# Nanobody substitutions against a Paraglaciecola STAS/SEC14 domain-containing protein

The target is a STAS/SEC14 domain-containing protein from Paraglaciecola: MNMTKPLDDSPAHFKIRISERLIVVRTKGTWTLQTDMAYLSELGEAMHSMRGNTWAVLVDMRGWVVPETVSSSPFKLKAQLDRRNQKLECWIVDDMEQGNALLPYFQASGIVPKRFLDPTDAIAYLHHAKFVNDKVSFEQLNGLLERD

The starting nanobody, numbered sequentially along its chain: QVQLVETGGGLVQAGGSLRLSCAASGRTFSSYRIAWFRQAPGTEREFVALIFRFSVTFYADSVKGRFVISRDNDKNMAYLQMNSLKSEDTAIYYCGAASVDQYENLLSPEGYAYWGQGTQVTVSS

Predicted starting complex, target first:
């Protein structure tokens, strides 16, 4: 029995891709705890692959909903991620309050996620910080996320 | 299939430290999430700590900040470093394994298909 299959037809979705020292993440849809746990597992794999370098994360979370039953789950609240050598966390958001439930997970690392309404601004910020090169555009990073 | 063996238990004074080891047999150790549970007399096994394949850990509130779970996939080992031990930590400690595709009940014994025999930790005042 594949326990990852959702019971309703609402889409729940994430993709994680790596471009050099940048982990590129797309999250969308309404998540279940099962989706969140699969995401944590894949994110942990991506972070492990970054060992030995400084790195950054870009999350495009537009259209993403994490119900309180998931975000307040005792299991979710106990999760810890190894963010050693992570320098930046950038979020492309629907609004400037999106992602507030995630902020406690960054306290131990000292990283303060930075929100952007416009993807172009997020890319410019990452370029200035040397995590994307001069010729990378949001379309190119989005193309990475379109790959299966 | 994986077989698990715990070592490193013993008697320790309150405030002291112990390091538990969980040795796994089998080439597929990295296919499992590894957890520590503990059981005091007259109680059910209670969750202590969980580690995914990489970079993700979970702790019971009662041990957070004092215990550290880790693993070495190349050596088929998982570890529980227990610091600032209290008399309430006295228990038999078990390591358990769950397949990486198991998403339910990971904070309870029901989520784990394989267990070691346990190792006794006794914390004296």
């Amino acid at each position: 029995m594949n326990m990852t299959k959702p019971l309703d037809d609402s889409p729940a979705h994430f993709k994680i891709r790596i471009s050099e020292r940048l982990i590129v993440v797309r999250t969308k849809g309404t998540w279940t705890l099962q989706t969140d746990m699969a995401y944590l597992s894949e994110l942990g794999e991506a972070m492990h692959s970054m060992r030995g370098n400084t790195w950054a994360v870009l999350v495009d979370m537009r259209g993403w909903v994490v119900p309180e039953t998931v975000s307040s789950s005792p299991f979710k609240l106990k999760a810890q991620l190894d963010r050693r050598n992570q320098k930046l966390e950038c979020w492309i958001v629907d609004d400037m309050e999106q992602g507030n439930a995630l902020l406690p997970y960054f306290q131990a690392s000292g990283i303060v996620p930075k929100r952007f309404l416009d993807p172009t601004d997020a890319i410019a910020y990452l370029h200035h910080a040397k995590f994307v090169n001069d010729k990378v555009s949001f379309e190119q990073l989005n193309g990475l996320l379109e790959r299966d | 299939q994986v077989q698990l063996v715990e070592t490193g238990g013993g008697l320790v004074q309150a405030g002291g430290s112990l390091r538990l080891s969980c040795a796994a047999s089998g080439r597929t150790f990295s296919s499992y999430r590894i957890a520590w549970f503990r059981q005091a007399p007259g109680t059910e096994r209670e969750f202590v700590a969980l580690i995914f394949r990489f970079s993700v850990t979970f702790y019971a509130d009662s041990v957070k900040g004092r215990f550290v779970i880790s693993r070495d996939n190349d050596k088929n080992m998982a570890y529980l470093q227990m610091n600032s031990l209290k008399s309430e930590d006295t228990a038999i400690y078990y390591c358990g394994a769950a397949s990486v595709d198991q998403y339910e009940n990971l904070l309870s014994p029901e989520g784990y298909a394989y267990w070691g025999q346990g190792t006794q930790v006794t914390v004296s005042s």

All structures and binding outcomes here are computed predictions, not measurements.

## Design 1: S55T/V56I/Y103T

S55T/V56I/Y103T is far inferior to the starting nanobody by the score. Originally, Ser55 in the binder's CDR2 lies against target Gly44 and forms a backbone hydrogen bond with target Asp82, while neighboring Val56 touches target Leu81. In CDR3, Tyr103 covers the target's Gln34, Met37 and Ala38. The variant enlarges two side chains and removes a ring, and it has no reliable pose to show which change matters.

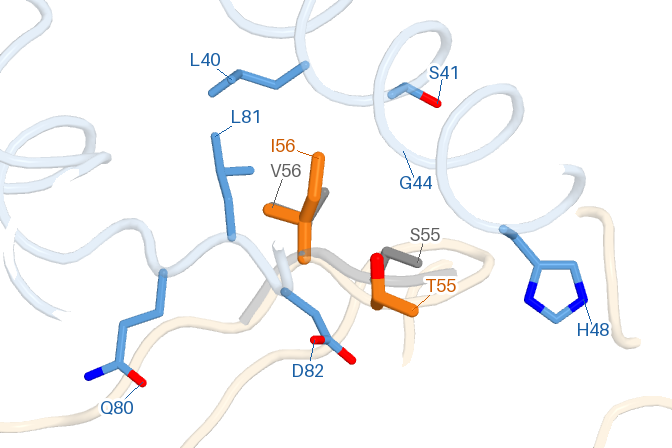
V56I and S55T near target Gly44, Leu81 and Asp82, with old side chains in gray, new ones in orange and target residues in blue. Dashes in these pictures mark polar contacts in a single prediction; a bond that most other predictions lack is treated as absent in the text.

## Design 2: L50F/F54L/F58M

With L50F/F54L/F58M, the design is again much inferior to the start. All three original residues belong to CDR2: Leu50 touches target Phe75, Phe54 rests against target Glu45 and His48, and Phe58 meets target Phe75, Lys78 and Ala79. The substitutions preserve hydrophobicity but rearrange its shape, which may spoil the fit. The variant cannot be placed with confidence, and the three effects cannot be separated.

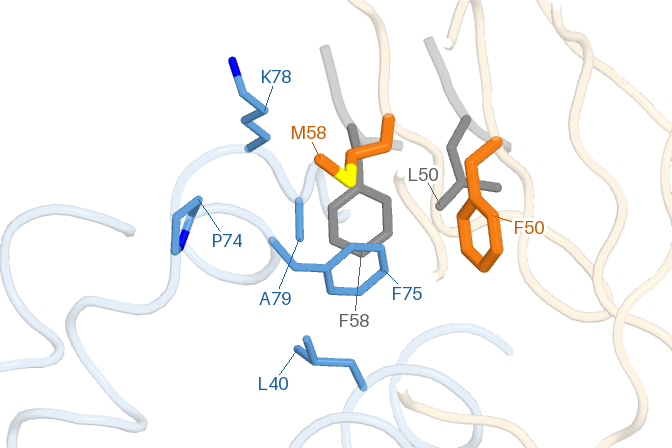
F58M and L50F beside target Phe75, Lys78 and Ala79.

## Design 3: T57I

T57I proves inferior to the start by a wide margin. The binder's Thr57 holds target Gln80 through a hydrogen bond between backbones, which isoleucine could in principle also make. With no dependable pose for the variant, the contacts leave the drop unexplained.

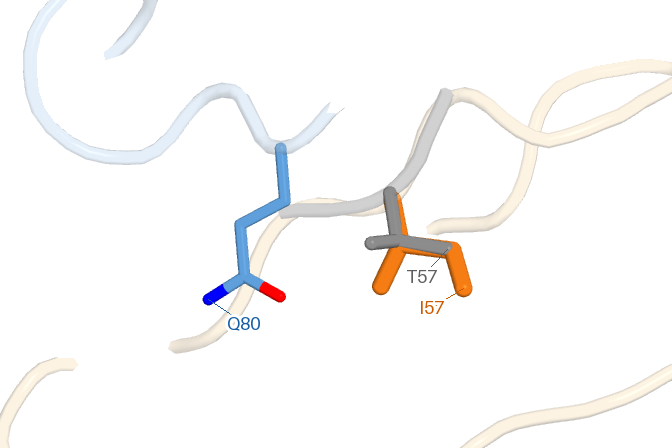
T57I next to target Gln80.

## Design 4: F58Y

The score rates F58Y inferior to the start. Tyrosine adds only a hydroxyl to the binder ring that meets target Phe75, Lys78 and Ala79, yet the predicted placement becomes uncertain. This largely nonpolar spot may offer the hydroxyl neither room nor a partner.

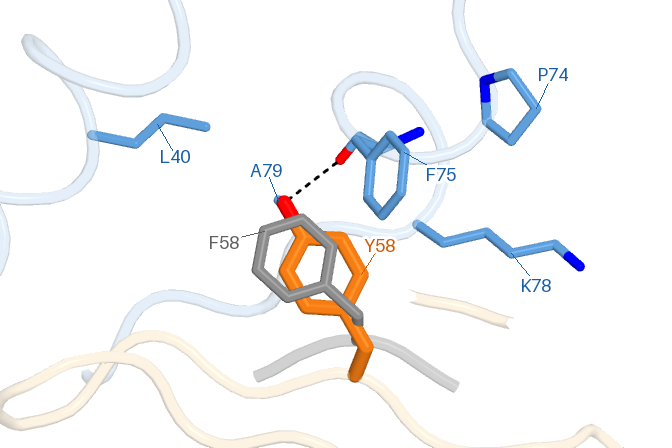
F58Y among target Leu40, Phe75, Lys78 and Ala79.

## Design 5: S55T

On its own, S55T is markedly inferior to the start, so it could account for much of the loss in Design 1. The binder's Ser55 sits against target Gly44 while bonding to the backbone of target Asp82. Glycine lets a partner approach very closely, and threonine's extra methyl may not fit, though the variant yields no trustworthy pose to confirm this.

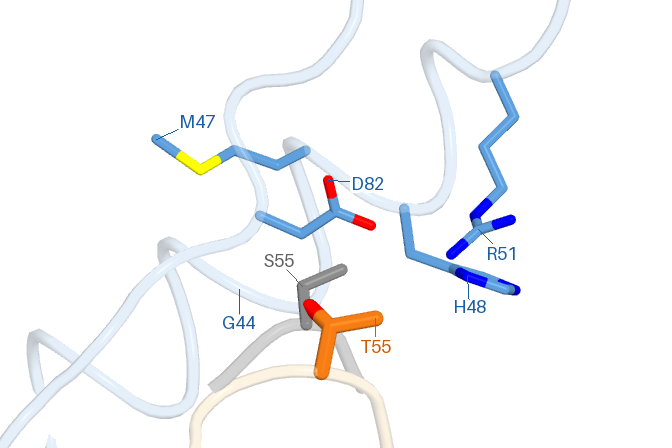
S55T near target Gly44, His48 and Asp82.

## Design 6: L106Y

L106Y comes out far inferior to the start. Leu106, in the binder's CDR3, touches two hydrophobic target side chains, Met37 and Phe75. A longer, rigid ring with a polar tip plausibly fits them less well, but no clear binding arrangement emerges for the variant.

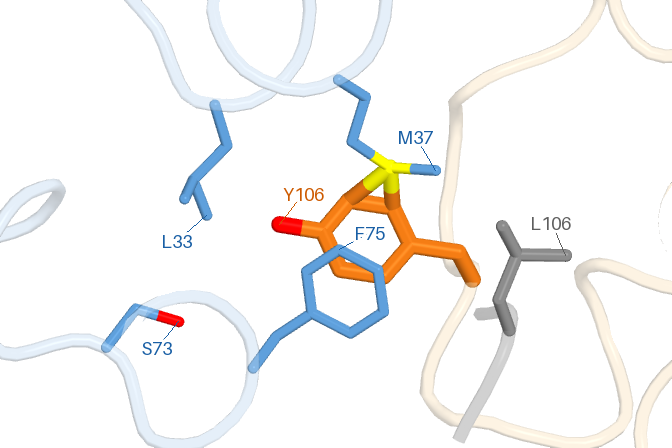
L106Y beside target Met37 and Phe75.

## Design 7: L107I

L107I is inferior by the score, leaving the starting nanobody as the current lead. The binder's Leu107 lies against target Phe75 and Lys78. Isoleucine is just as nonpolar but branches nearer the backbone, and the pose becomes unreliable. Hydrophobicity alone does not seem to be what this CDR3 position needs.

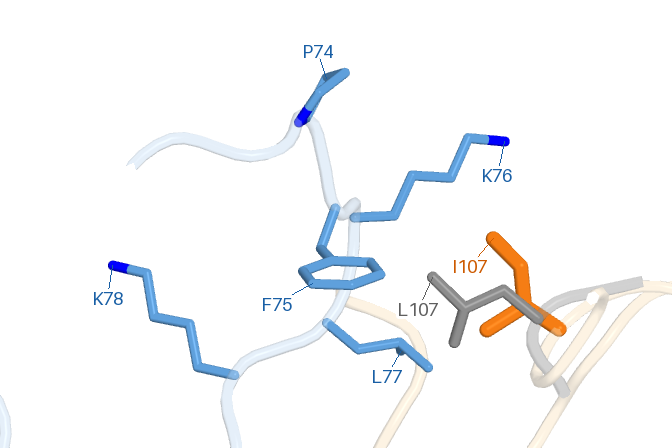
L107I near target Phe75 and Lys78.

## Design 8: L107D

L107D is far superior to the start and becomes the current lead. The binder's Asp107 keeps the contact with target Phe75 but gives up the one with Lys78. A negative charge may suit the neighborhood of that lysine better than leucine or isoleucine does, although Asp107 forms no salt bridge with it.

The surrounding interface also shifts. The binder's framework Phe47 now reaches target Phe75, its Phe52 trades Phe75 for target Leu40, and its Phe58 adds target Met37, while its Val56 leaves target Leu81. The gain may owe much to this reseating of the binder's rings.

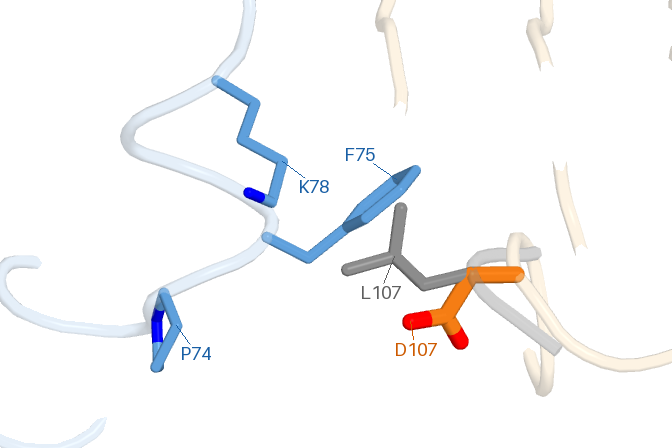
L107D near target Phe75 and Lys78.

## Design 9: T57I

Made on the Asp107 background, T57I is inferior to the current lead. This time there is a pose to read, and the binder's Ile57 keeps the backbone hydrogen bond to target Gln80. The losses are over in CDR3, where Tyr103 gives up its hydrogen bond and packing with target Ser41, and Leu106 parts from target Met37. Threonine may help set the angle at which the nanobody sits, though the contacts do not show how.

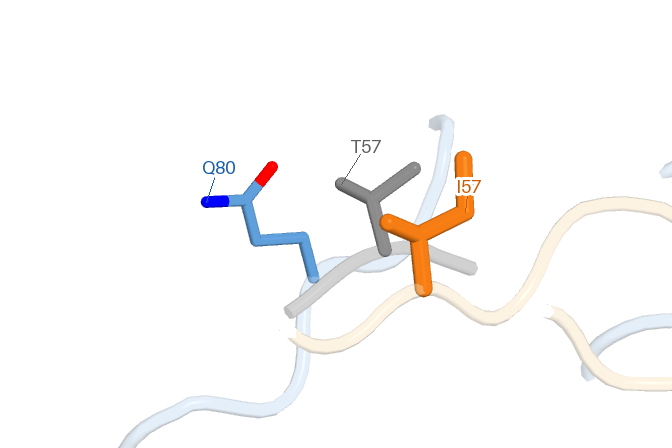
T57I beside target Gln80.

## Design 10: F54Y/A98I/Y103F

The combination F54Y/A98I/Y103F is superior by the score, and all three substitutions carry into the new current lead. The binder's Tyr54 meets target Glu45 and His48, as phenylalanine did. Position 98, in CDR3, has no persistent target contact before or after. The binder's Phe103 still covers target Gln34, Met37 and Ala38 but loses touch with Ser41, having no hydroxyl to bond with it.

Elsewhere, the binder's Ser55 gains packing and a hydrogen bond to the backbone of target Gly44, and recovers its backbone bond with target Asp82. Binder Leu50 loses target Phe75, and binder Asp61 loses a salt bridge to target Lys78. Better seating of Ser55 might outweigh these losses, but no single substitution can be credited.

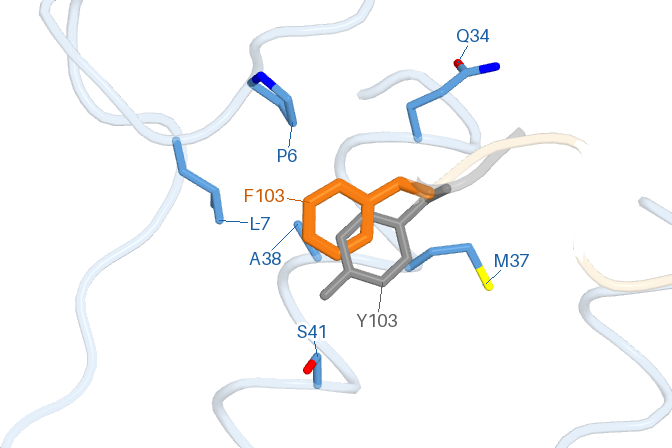
Y103F against target Gln34, Met37, Ala38 and Ser41.

## Design 11: R33N

R33N is superior to the current lead and replaces it. Arg33, in the binder's CDR1, donates a hydrogen bond to target Ser41, whereas the shorter Asn33 makes no lasting contact with the target. Meanwhile, the binder's Phe103 settles against Ser41. One reading is that removing a long, charged side chain makes room for the ring, and that this is worth more than the hydrogen bond.

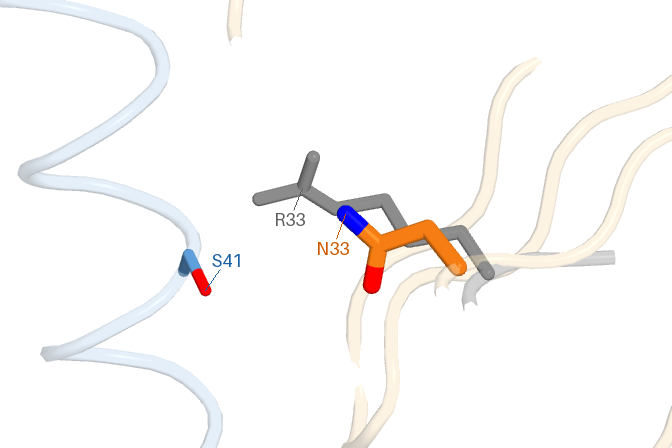
R33N near target Ser41.

## Design 12: F58R

By the score, F58R is greatly inferior to the current lead. The binder's Phe58 now spans target Met37, Phe75, Lys78 and Ala79. Arginine would bring a positive charge into this mostly nonpolar patch, next to a lysine, which may be why the variant finds no convincing pose.

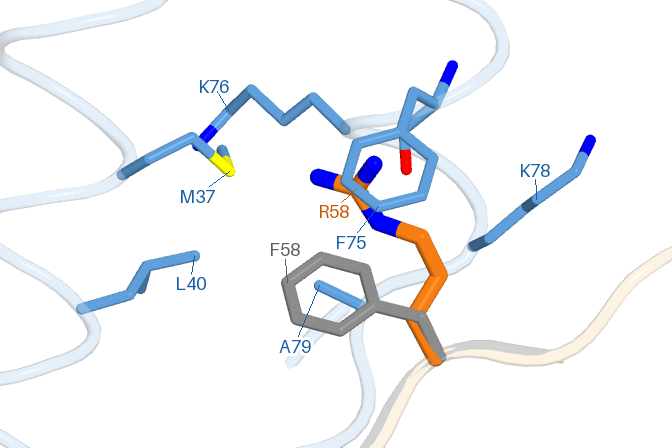
F58R laid onto the earlier design's pose, near target Met37, Phe75, Lys78 and Ala79.

## Design 13: F58I

F58I is also far inferior to the current lead. The binder's Ile58 retains target Phe75, Lys78 and Ala79 but no longer reaches Met37, and the binder's Phe52 loses target Leu40. Together with the tyrosine and arginine results, this suggests a site that needs both the reach of a ring and a wholly nonpolar side chain.

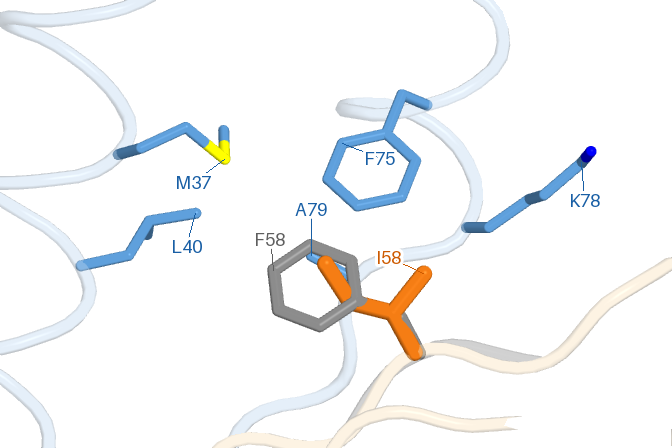
F58I among target Met37, Leu40, Phe75, Lys78 and Ala79.

## Design 14: Y54G/V100I/F103P

Y54G/V100I/F103P ranks as substantially inferior to the current lead. Where the binder's Tyr54 rested on target Glu45 and His48, glycine only grazes them and Gly44. In CDR3, Ile100 loses valine's faint contact with target Ser41, and Pro103 keeps only target Gln34, giving up Met37, Ala38 and Ser41. Removing two rings probably uncovers too much helical surface, though the substitutions are not tested separately.

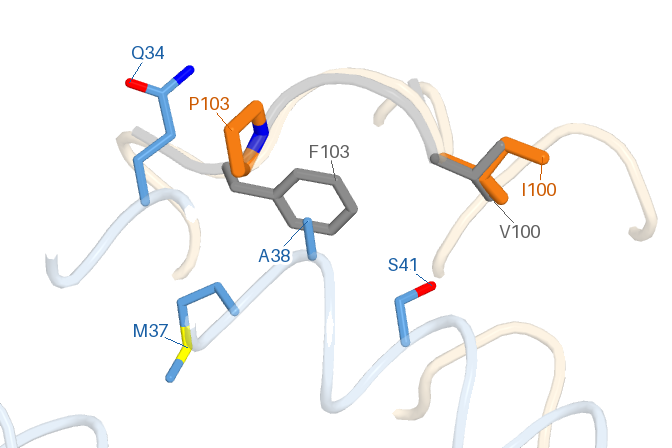
F103P and V100I near target Gln34, Met37, Ala38 and Ser41.

## Design 15: Y59Q

Y59Q is about level with the current lead and is not carried forward. Tyr59, in the binder's CDR2, lies against target Gln80, while glutamine only brushes Gln80 and Lys78. This ring appears to contribute much less than its neighbor at position 58.

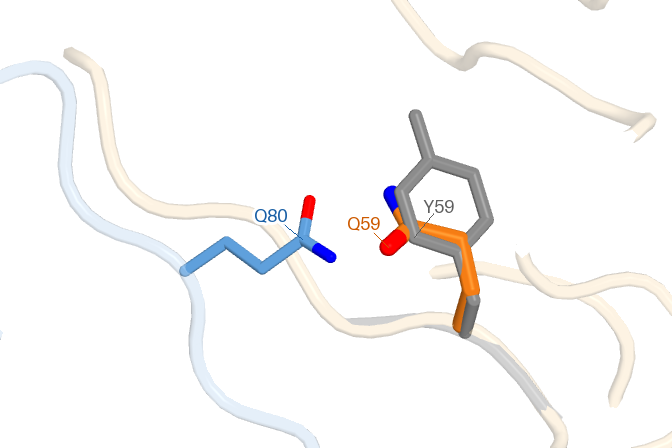
Y59Q next to target Gln80.

## Design 16: D107E

The score barely distinguishes D107E from the current lead, which keeps Asp107. The binder's Glu107 holds the contact with target Phe75 and is long enough to add a salt bridge to target Lys78. That bridge brings no evident gain, perhaps because it must compete with water and restrain two flexible side chains. Either acid seems to suit the position.

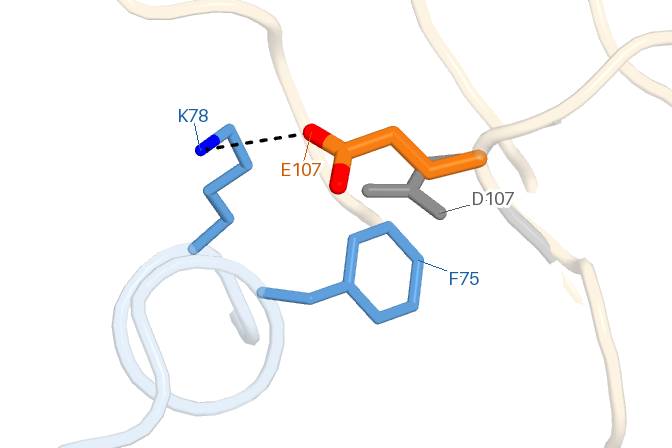
D107E near target Phe75 and Lys78.

## Design 17: Y54F

Y54F is essentially tied with the current lead, so Tyr54 stays. Both binder rings rest against target Glu45 and His48, making the hydroxyl look dispensable. This hints that the gain in Design 10 comes from A98I, Y103F or both, although the background now differs.

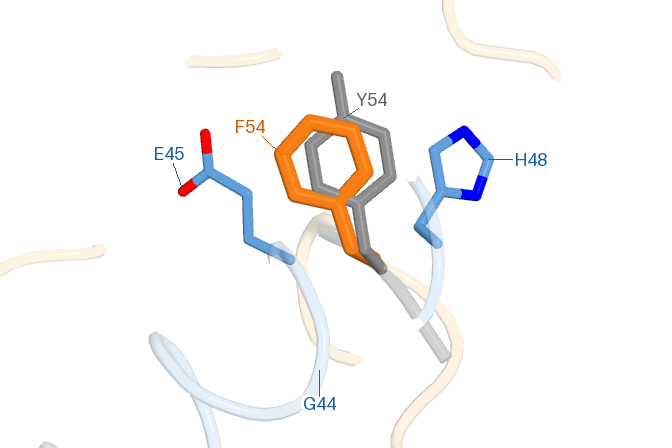
Y54F beside target Gly44, Glu45 and His48.

## What this target wants from a binder

The best design overall is Design 11, which carries R33N/F54Y/A98I/Y103F/L107D. It is far superior to the start by the score, and its interface is predicted with confidence.

Its sequence is: QVQLVETGGGLVQAGGSLRLSCAASGRTFSSYNIAWFRQAPGTEREFVALIFRYSVTFYADSVKGRFVISRDNDKNMAYLQMNSLKSEDTAIYYCGAISVDQFENLDSPEGYAYWGQGTQVTVSS

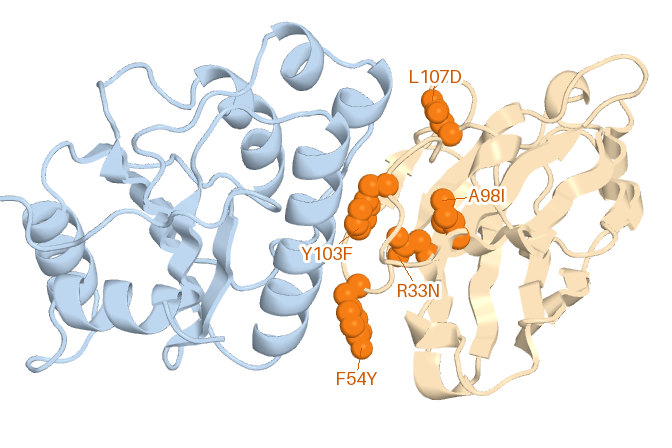
The final complex, with the target in pale blue, the binder in pale orange and side chains that differ from the start as orange spheres.

The predictions favor a hydrophobic cluster around target Met37, Leu40 and Phe75, supplied by the binder's Phe47, Leu50, Phe52, Phe58 and Leu106. Position 58 is especially selective, preferring phenylalanine to tyrosine, arginine and isoleucine, and position 106 prefers leucine to tyrosine.

Along the target's helical surface, they favor a ring at binder position 103 over Gln34, Met37, Ala38 and Ser41, with asparagine rather than arginine nearby at 33. Another ring at 54, either phenylalanine or tyrosine, covers target Glu45 and His48. The binder's Ser55 and Thr57 bond to the target backbone at Gly44, Asp82 and Gln80, and both are best left unenlarged.

Near target Lys78, an acid at binder position 107 is favored over leucine or isoleucine, with or without a direct salt bridge. The final model also pairs binder Asp61 with Lys78 and binder Arg53 with target Glu45, though neither binder residue is varied, while position 59 tolerates glutamine. The changes to avoid are those that crowd target Gly44, bring bulk or polarity into the hydrophobic cluster at 58 or 106, or strip the rings from the helical surface.